A binding site that mixes acidic and aromatic side chains poses two chemical problems at once: nonpolar surfaces must be covered, and carboxylates that lose water must be offered other partners. The target here, a KTSC domain-containing protein from Sphingosinicella humi, presents such a site to a 125-residue nanobody. All structures and binding effects described below come from computation rather than measurement.

Target sequence: MPPEVEFPDSTAVARAAYRPGDCVLDLWWRQDDGDRTGRRYRYFDVPKAKYCELLAVHRAGGSVGEFCNREIKSHFDYAPAEED

Starting nanobody: QVQLQESGGGLVQPGGSLRLSCAASGLTSDNYIMGWFRQAPGKEREFVAMIILTSRATDYADSVKGRFTISRDNGKNTVYLQMDSLKPEDTAVYYCAARALGHHQVNDPSNYDSWGQGTQVTVSS

The two are predicted to dock like this:
Amino acid sequence: MPPEVEFPDSTAVARAAYRPGDCVLDLWWRQDDGDRTGRRYRYFDVPKAKYCELLAVHRAGGSVGEFCNREIKSHFDYAPAEED
Amino acid sequence: QVQLQESGGGLVQPGGSLRLSCAASGLTSDNYIMGWFRQAPGKEREFVAMIILTSRATDYADSVKGRFTISRDNGKNTVYLQMDSLKPEDTAVYYCAARALGHHQVNDPSNYDSWGQGTQVTVSS
Repeated sequence: MPPEVEFPDSTAVARAAYRPGDCVLDLWWRQDDGDRTGRRYRYFDVPKAKYCELLAVHRAGGSVGEFCNREIKSHFDYAPAEED
Repeated sequence: QVQLQESGGGLVQPGGSLRLSCAASGLTSDNYIMGWFRQAPGKEREFVAMIILTSRATDYADSVKGRFTISRDNGKNTVYLQMDSLKPEDTAVYYCAARALGHHQVNDPSNYDSWGQGTQVTVSS
């Protein structure tokens, strides 16, 4: 089970998890204000470097939601995923 | 031109197993997604499983998780669907599909460009 990183200050993305072995990035997109869980989407073939960029944006206090919309959402094949 | 040929369908009792194969030809690289969809009479074609040929990342429909396993032959463009613990509701024509990597939903059949002819799977007492 990959470690999750939470984004409590992001209005768009609640958390992320990355599996470097198969390059799968999970993002939990908040469905409305106050959605603490989010809806999980899996993004395929996401390079580790791209995930490292996401984490760097988070650490620098930048907008995780803007990064994910620009760099992830329109660039990789994806599937909605159920919670487990 | 990508061409797909399924095999391995048949009649099996509930609780039984089948292994479907899909042989692909005409792939220009490994930058493809291959998957399985199924269609029961009177229903829309639904996603079953997919695999990305390079990374071997997989995804499954909720209804088959834990029972079906998709895999790729080493160094070949043949994909398998191992179906265990089969139920009558798994009865359908199973189709192999393929498309190039992109930025689309992997479980949407409208995003797949190449399709096999289908193989019938029947689970009945």

Numbering is sequential along each chain and follows no antibody convention. In the starting model, the binder's CDR3 runs along target residues S74 to P80, making backbone hydrogen bonds with D77 and Y78, while CDR2 lies against target F44 and D45. Each step mutates the incumbent, the best design so far, which is replaced only when a variant improves on it.

## Step 1: V106D

Our model suggests that V106D severely hinders recognition of the target. Binder V106, in CDR3, packs against target F44, D77, Y78 and A79 and shares a backbone hydrogen bond with Y78. The variant cannot be placed reliably. Aspartate would put a charge among nonpolar groups and beside another carboxylate, both plausible penalties.

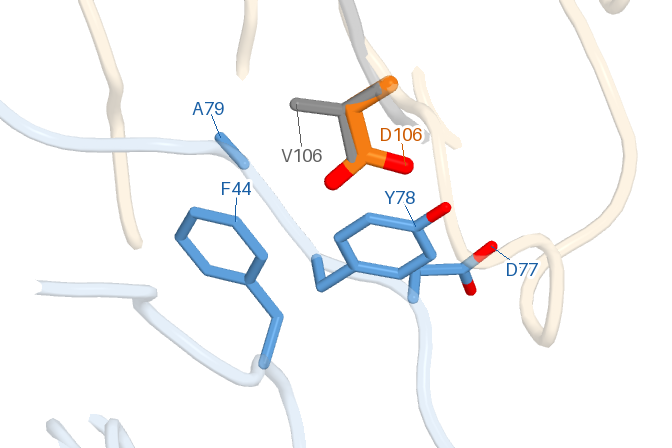
V106D overlaid on the earlier pose near target F44, D77, Y78 and A79, with the old side chain gray, the new one orange and target residues blue. The close-ups each come from a single predicted structure, whose polar contacts are dashed; only those that persist from model to model count as bonds in the text.

## Step 2: I52N

The predicted affinity with I52N trails far behind the incumbent's. Binder I52, in CDR2, rests on target F44 and D45, whereas the asparagine variant has no dependable binding geometry. A polar amide is probably a poor cover for the phenyl ring.

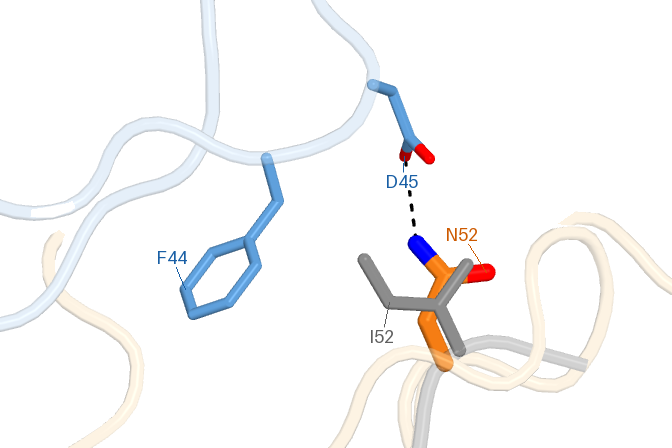
I52N with target F44 and D45.

## Step 3: I52H and H103S

I52H with H103S is flagged for a possible loss of affinity. The pair replaces the aliphatic contact with target F44 and removes the CDR3 imidazole that lies against target S74, H75 and F76. The resulting pose is uncertain, and either mutation could be responsible.

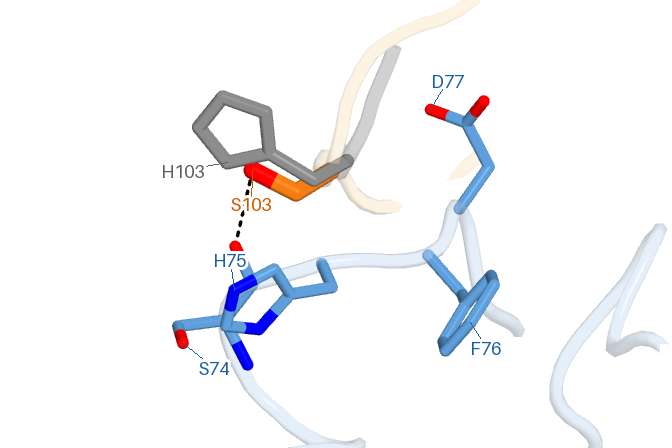
H103S with target S74, H75, F76 and D77.

## Step 4: A57Y

With A57Y, the modelled association seems to deteriorate. Binder A57, in CDR2, touches target F44 with only a methyl group. Tyrosine may be too bulky for that space, although no trustworthy pose emerges to confirm a clash.

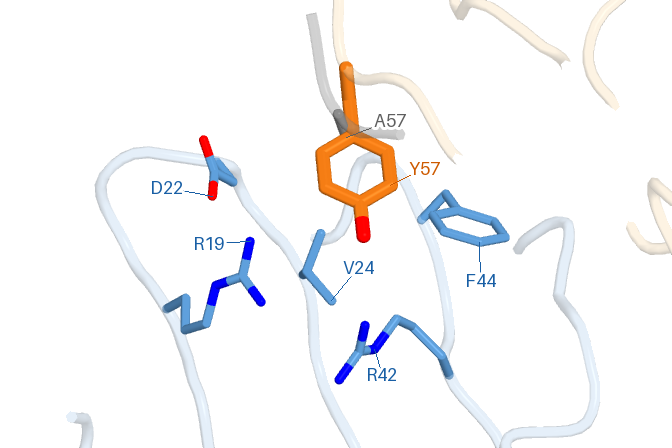
A57Y with target R19, D22, V24, R42 and F44.

## Step 5: H104R

For H104R, predicted binding moves downward. Binder H104, in CDR3, hydrogen-bonds to target D77 and Y78 through its backbone. Arginine might seem suited to an acidic neighbor, but the variant finds no well-defined pose, and the original contacts do not explain why.

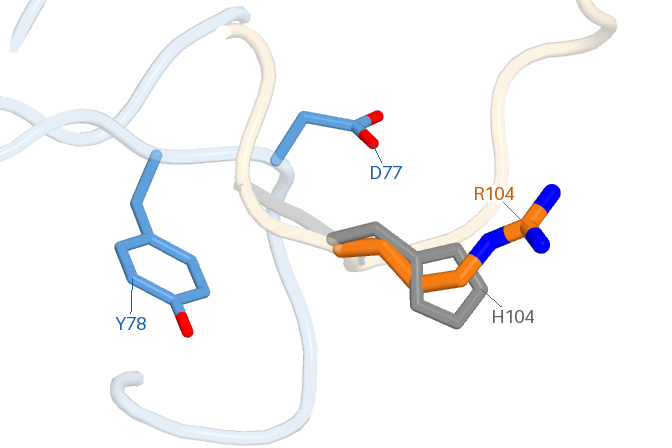
H104R with target D77 and Y78.

## Step 6: I33T and A57S

With I33T and A57S, the computed complex seems more loosely bound. Binder I33, in CDR1, packs against target D77, and A57 against target F44. Both mutations add a hydroxyl at a packing contact, which may be unfavorable, but the pose is unresolved and their effects cannot be separated.

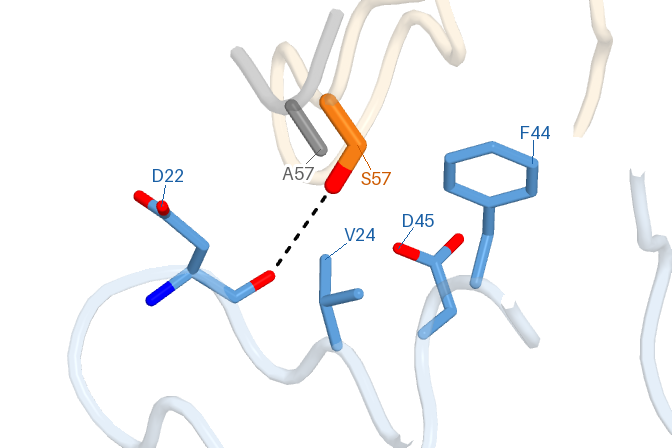
A57S with target D22, V24, F44 and D45.

## Step 7: G102D

Our model suggests that G102D hinders recognition. Binder G102, in CDR3, uses its backbone to hydrogen-bond with target D77, and the variant has no reliable placement. Aspartate may repel D77, or any side chain may disturb the close approach that glycine allows.

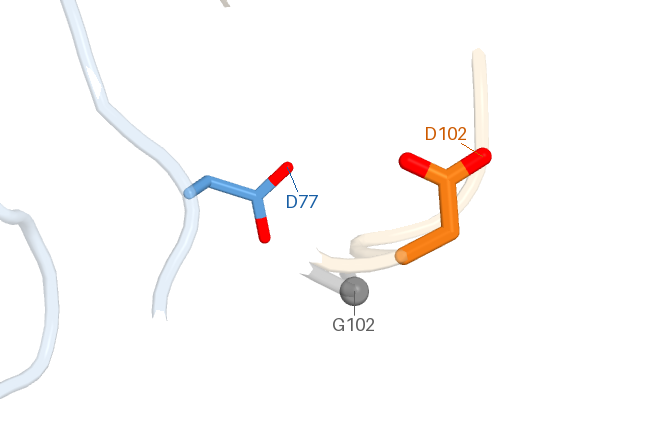
G102D with target D77.

## Step 8: L101R and H103K

The expected affinity with L101R and H103K falls below the incumbent's. In CDR3, binder L101 only grazes target D45 and D77, while H103 lies along target residues 74 to 76. The new cations yield no convincing pose, so charge complementarity is apparently insufficient here. Losing the histidine ring may matter, but H103 is not tested alone.

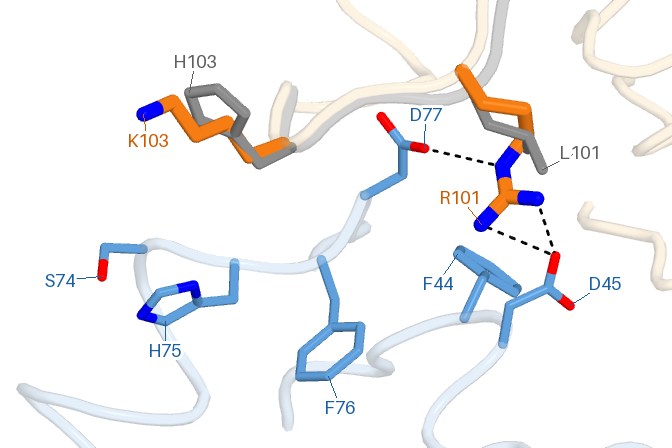
L101R and H103K with target F44, D45, S74, H75, F76 and D77.

## Step 9: R99K

R99K is flagged for a possible gain in predicted affinity and is carried forward in the new incumbent. At this CDR3 position, lysine keeps the salt bridge that arginine makes with target D77. Elsewhere, binder D59 gains packing on target F44 and binder N107 on target P80, while the binder loses A57's contact with F44 and H103's backbone hydrogen bond to D77. The smaller cationic group may let the loops settle better, though these mixed changes establish no single cause.

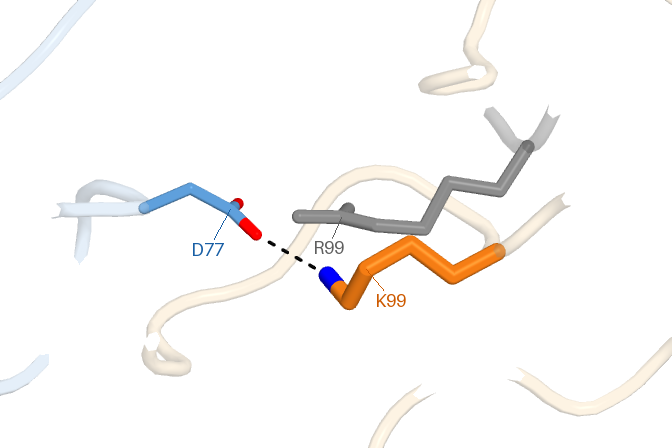
R99K with target D77.

## Step 10: H104G and Q105R

With H104G and Q105R, the modelled association seems to deteriorate sharply. Binder R105 packs on target Y78 and P80 as glutamine does, and G104 keeps the backbone bond to Y78 while adding one to D77. Binder H103 also regains its bond to D77. However, the hydrogen bond from binder S55 to target D45 disappears, as does N107's contact with P80. Extra backbone bonds evidently do not guarantee a better prediction.

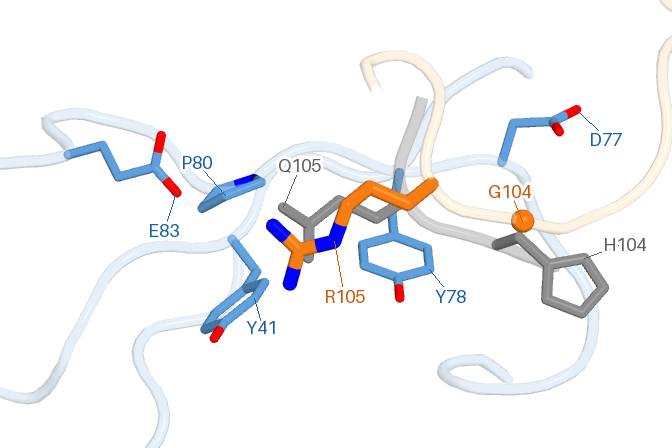
H104G and Q105R with target Y41, D77, Y78, P80 and E83.

## Step 11: H104G

For H104G alone, predicted binding moves steeply downward, so the previous loss does not require Q105R. Glycine again bonds to target D77 and Y78, and binder N107 again leaves target P80. These contacts hardly account for so large a drop. One possibility is that glycine makes the loop more flexible and costlier to order.

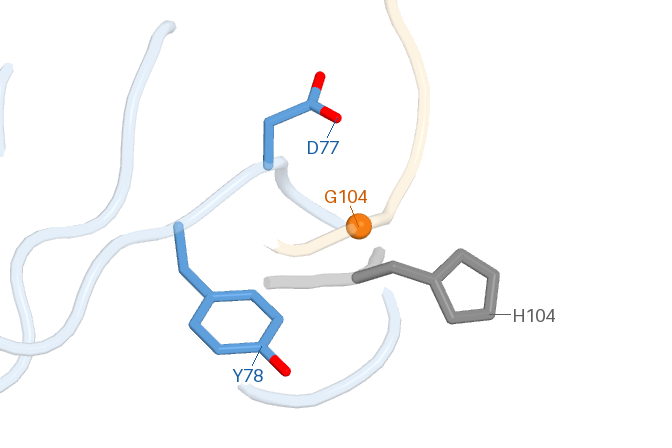
H104G with target D77 and Y78.

## Step 12: G102K and Q105V

With G102K and Q105V, the computed complex seems far more loosely bound. Binder G102 normally bonds to target D77 and Q105 packs on target Y78 and P80, but the variant cannot be positioned with confidence. Both an acid and a base at 102 now accompany losses, which fits a need for glycine, although Q105V could contribute here.

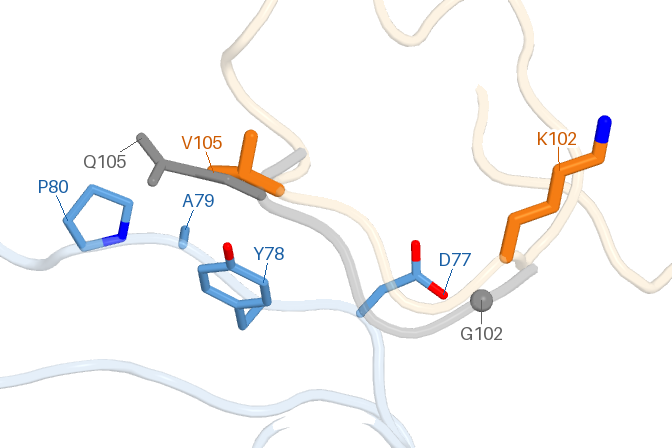
G102K and Q105V with target D77, Y78, A79 and P80.

## Step 13: T54R and H104G

Our model suggests that T54R with H104G leaves recognition about unchanged, and the incumbent stays. In CDR2, binder T54 scarcely reaches target D45, whereas R54 forms a salt bridge with it. Binder S55 gives up its bond to D45 and, with A57, packs on target D22. Binder L101 gains contact with D45, and binder D59 loses a salt bridge to target R42. Since H104G alone is strongly unfavorable, T54R appears to compensate, plausibly through its new ion pair. It is not tested with H104 in place.

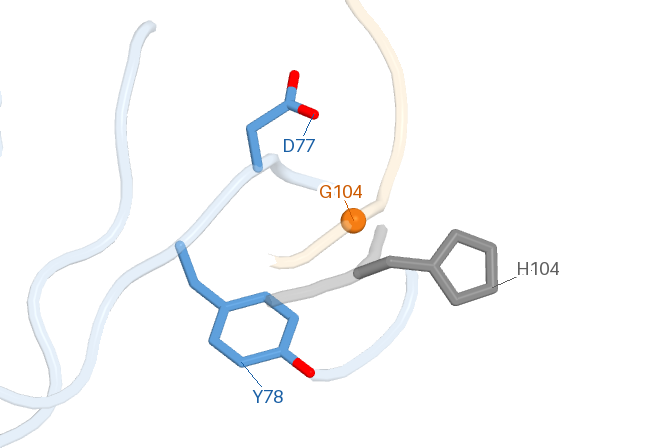
H104G with target D77 and Y78.

## Step 14: S55G and K99E

The predicted affinity with S55G and K99E trails the incumbent's by a wide margin. The binder loses the hydroxyl that bonds to target D45, and its salt-bridge partner for target D77 becomes an acid. No credible pose remains. Charge reversal is the likelier cause on chemical grounds, but neither mutation is isolated.

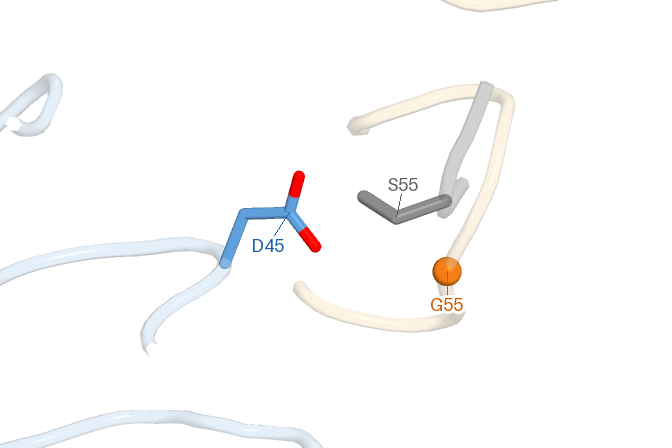
S55G with target D45.

## Step 15: I52V and S55T

I52V with S55T is flagged for a possible gain in predicted affinity, and both mutations enter the new incumbent. Binder V52 keeps contact with target F44 but not D45. Binder T55 bonds to the backbone of target D22, in place of serine's bond to D45, and packs on D22 and C23. Binder A57 now touches D22 and F44, while the D59 salt bridge to target R42 and the N107 contact with P80 are lost. CDR2 seems to shift toward D22, perhaps because valine is shorter yet still nonpolar.

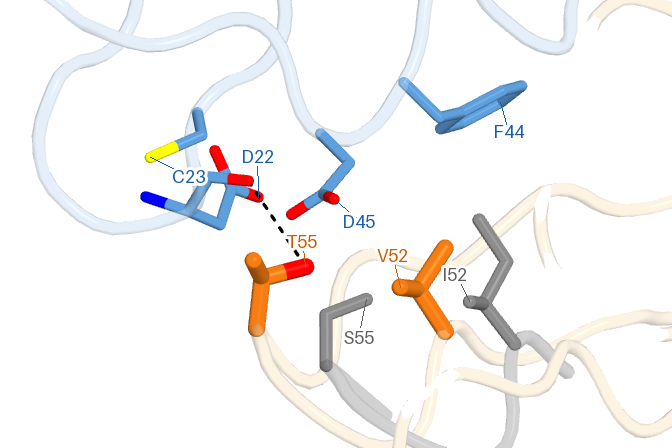
I52V and S55T with target D22, C23, F44 and D45.

## Step 16: T55S

With T55S, the modelled association seems to hold, and the incumbent keeps threonine. Serine preserves the backbone bond and packing at target D22 but loses C23, while binder V52 regains contact with target D45. The threonine methyl thus looks dispensable, which points to I52V as the main source of the preceding gain.

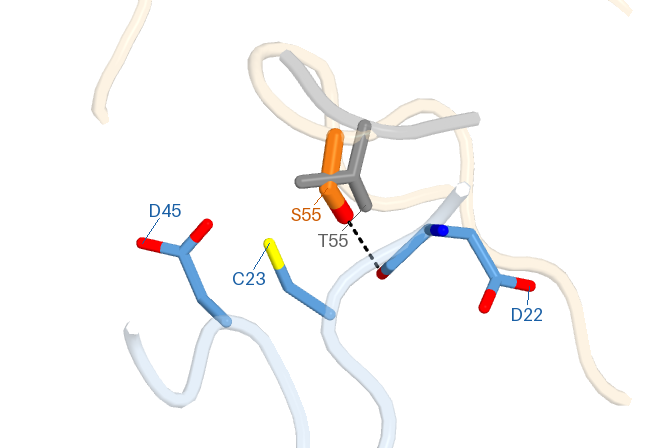
T55S with target D22, C23 and D45.

## Step 17: H104T

For H104T, predicted binding shows essentially no movement, and histidine is retained. Threonine keeps the backbone bonds to target D77 and Y78 and adds a side-chain hydrogen bond to D77, with no evident benefit. The imidazole therefore appears replaceable, although arginine and glycine fare poorly here in earlier backgrounds.

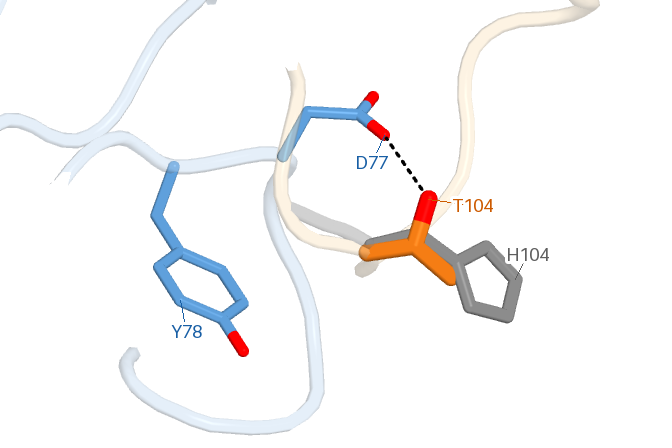
H104T with target D77 and Y78.

## Final design and target preferences

The best design overall is the one from step 15, carrying I52V, S55T and R99K. It is predicted to bind far better than the starting nanobody, with moderate confidence in the modelled interface.

Final nanobody: QVQLQESGGGLVQPGGSLRLSCAASGLTSDNYIMGWFRQAPGKEREFVAMIVLTTRATDYADSVKGRFTISRDNGKNTVYLQMDSLKPEDTAVYYCAAKALGHHQVNDPSNYDSWGQGTQVTVSS

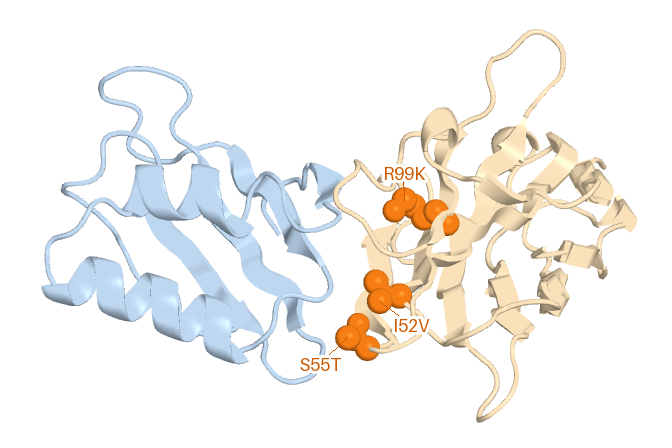
The final complex, with the target pale blue, the binder pale orange and side chains that differ from the start shown as orange spheres.

The predictions favor a CDR3 whose backbone pairs with target D77 and Y78, supported by a cation at binder position 99, where lysine is preferred to arginine. They favor glycine at 102, histidine or threonine at 104, and nonpolar valine at 106. Binder I33, H103 and Q105 supply packing and are reasonable to keep, though they are only changed in pairs with other mutations.

Around target F44, the predictions favor compact nonpolar side chains, with valine at binder position 52 and alanine at 57, alongside the untested contacts from M50 and D59. Serine or threonine at 55 can reach the backbone of target D22, and arginine at 54 is a tentative partner for target D45. The changes to avoid are new acids near D77, polar or bulky replacements against F44, glycine at 104, and cations added to CDR3 simply because the site is acidic.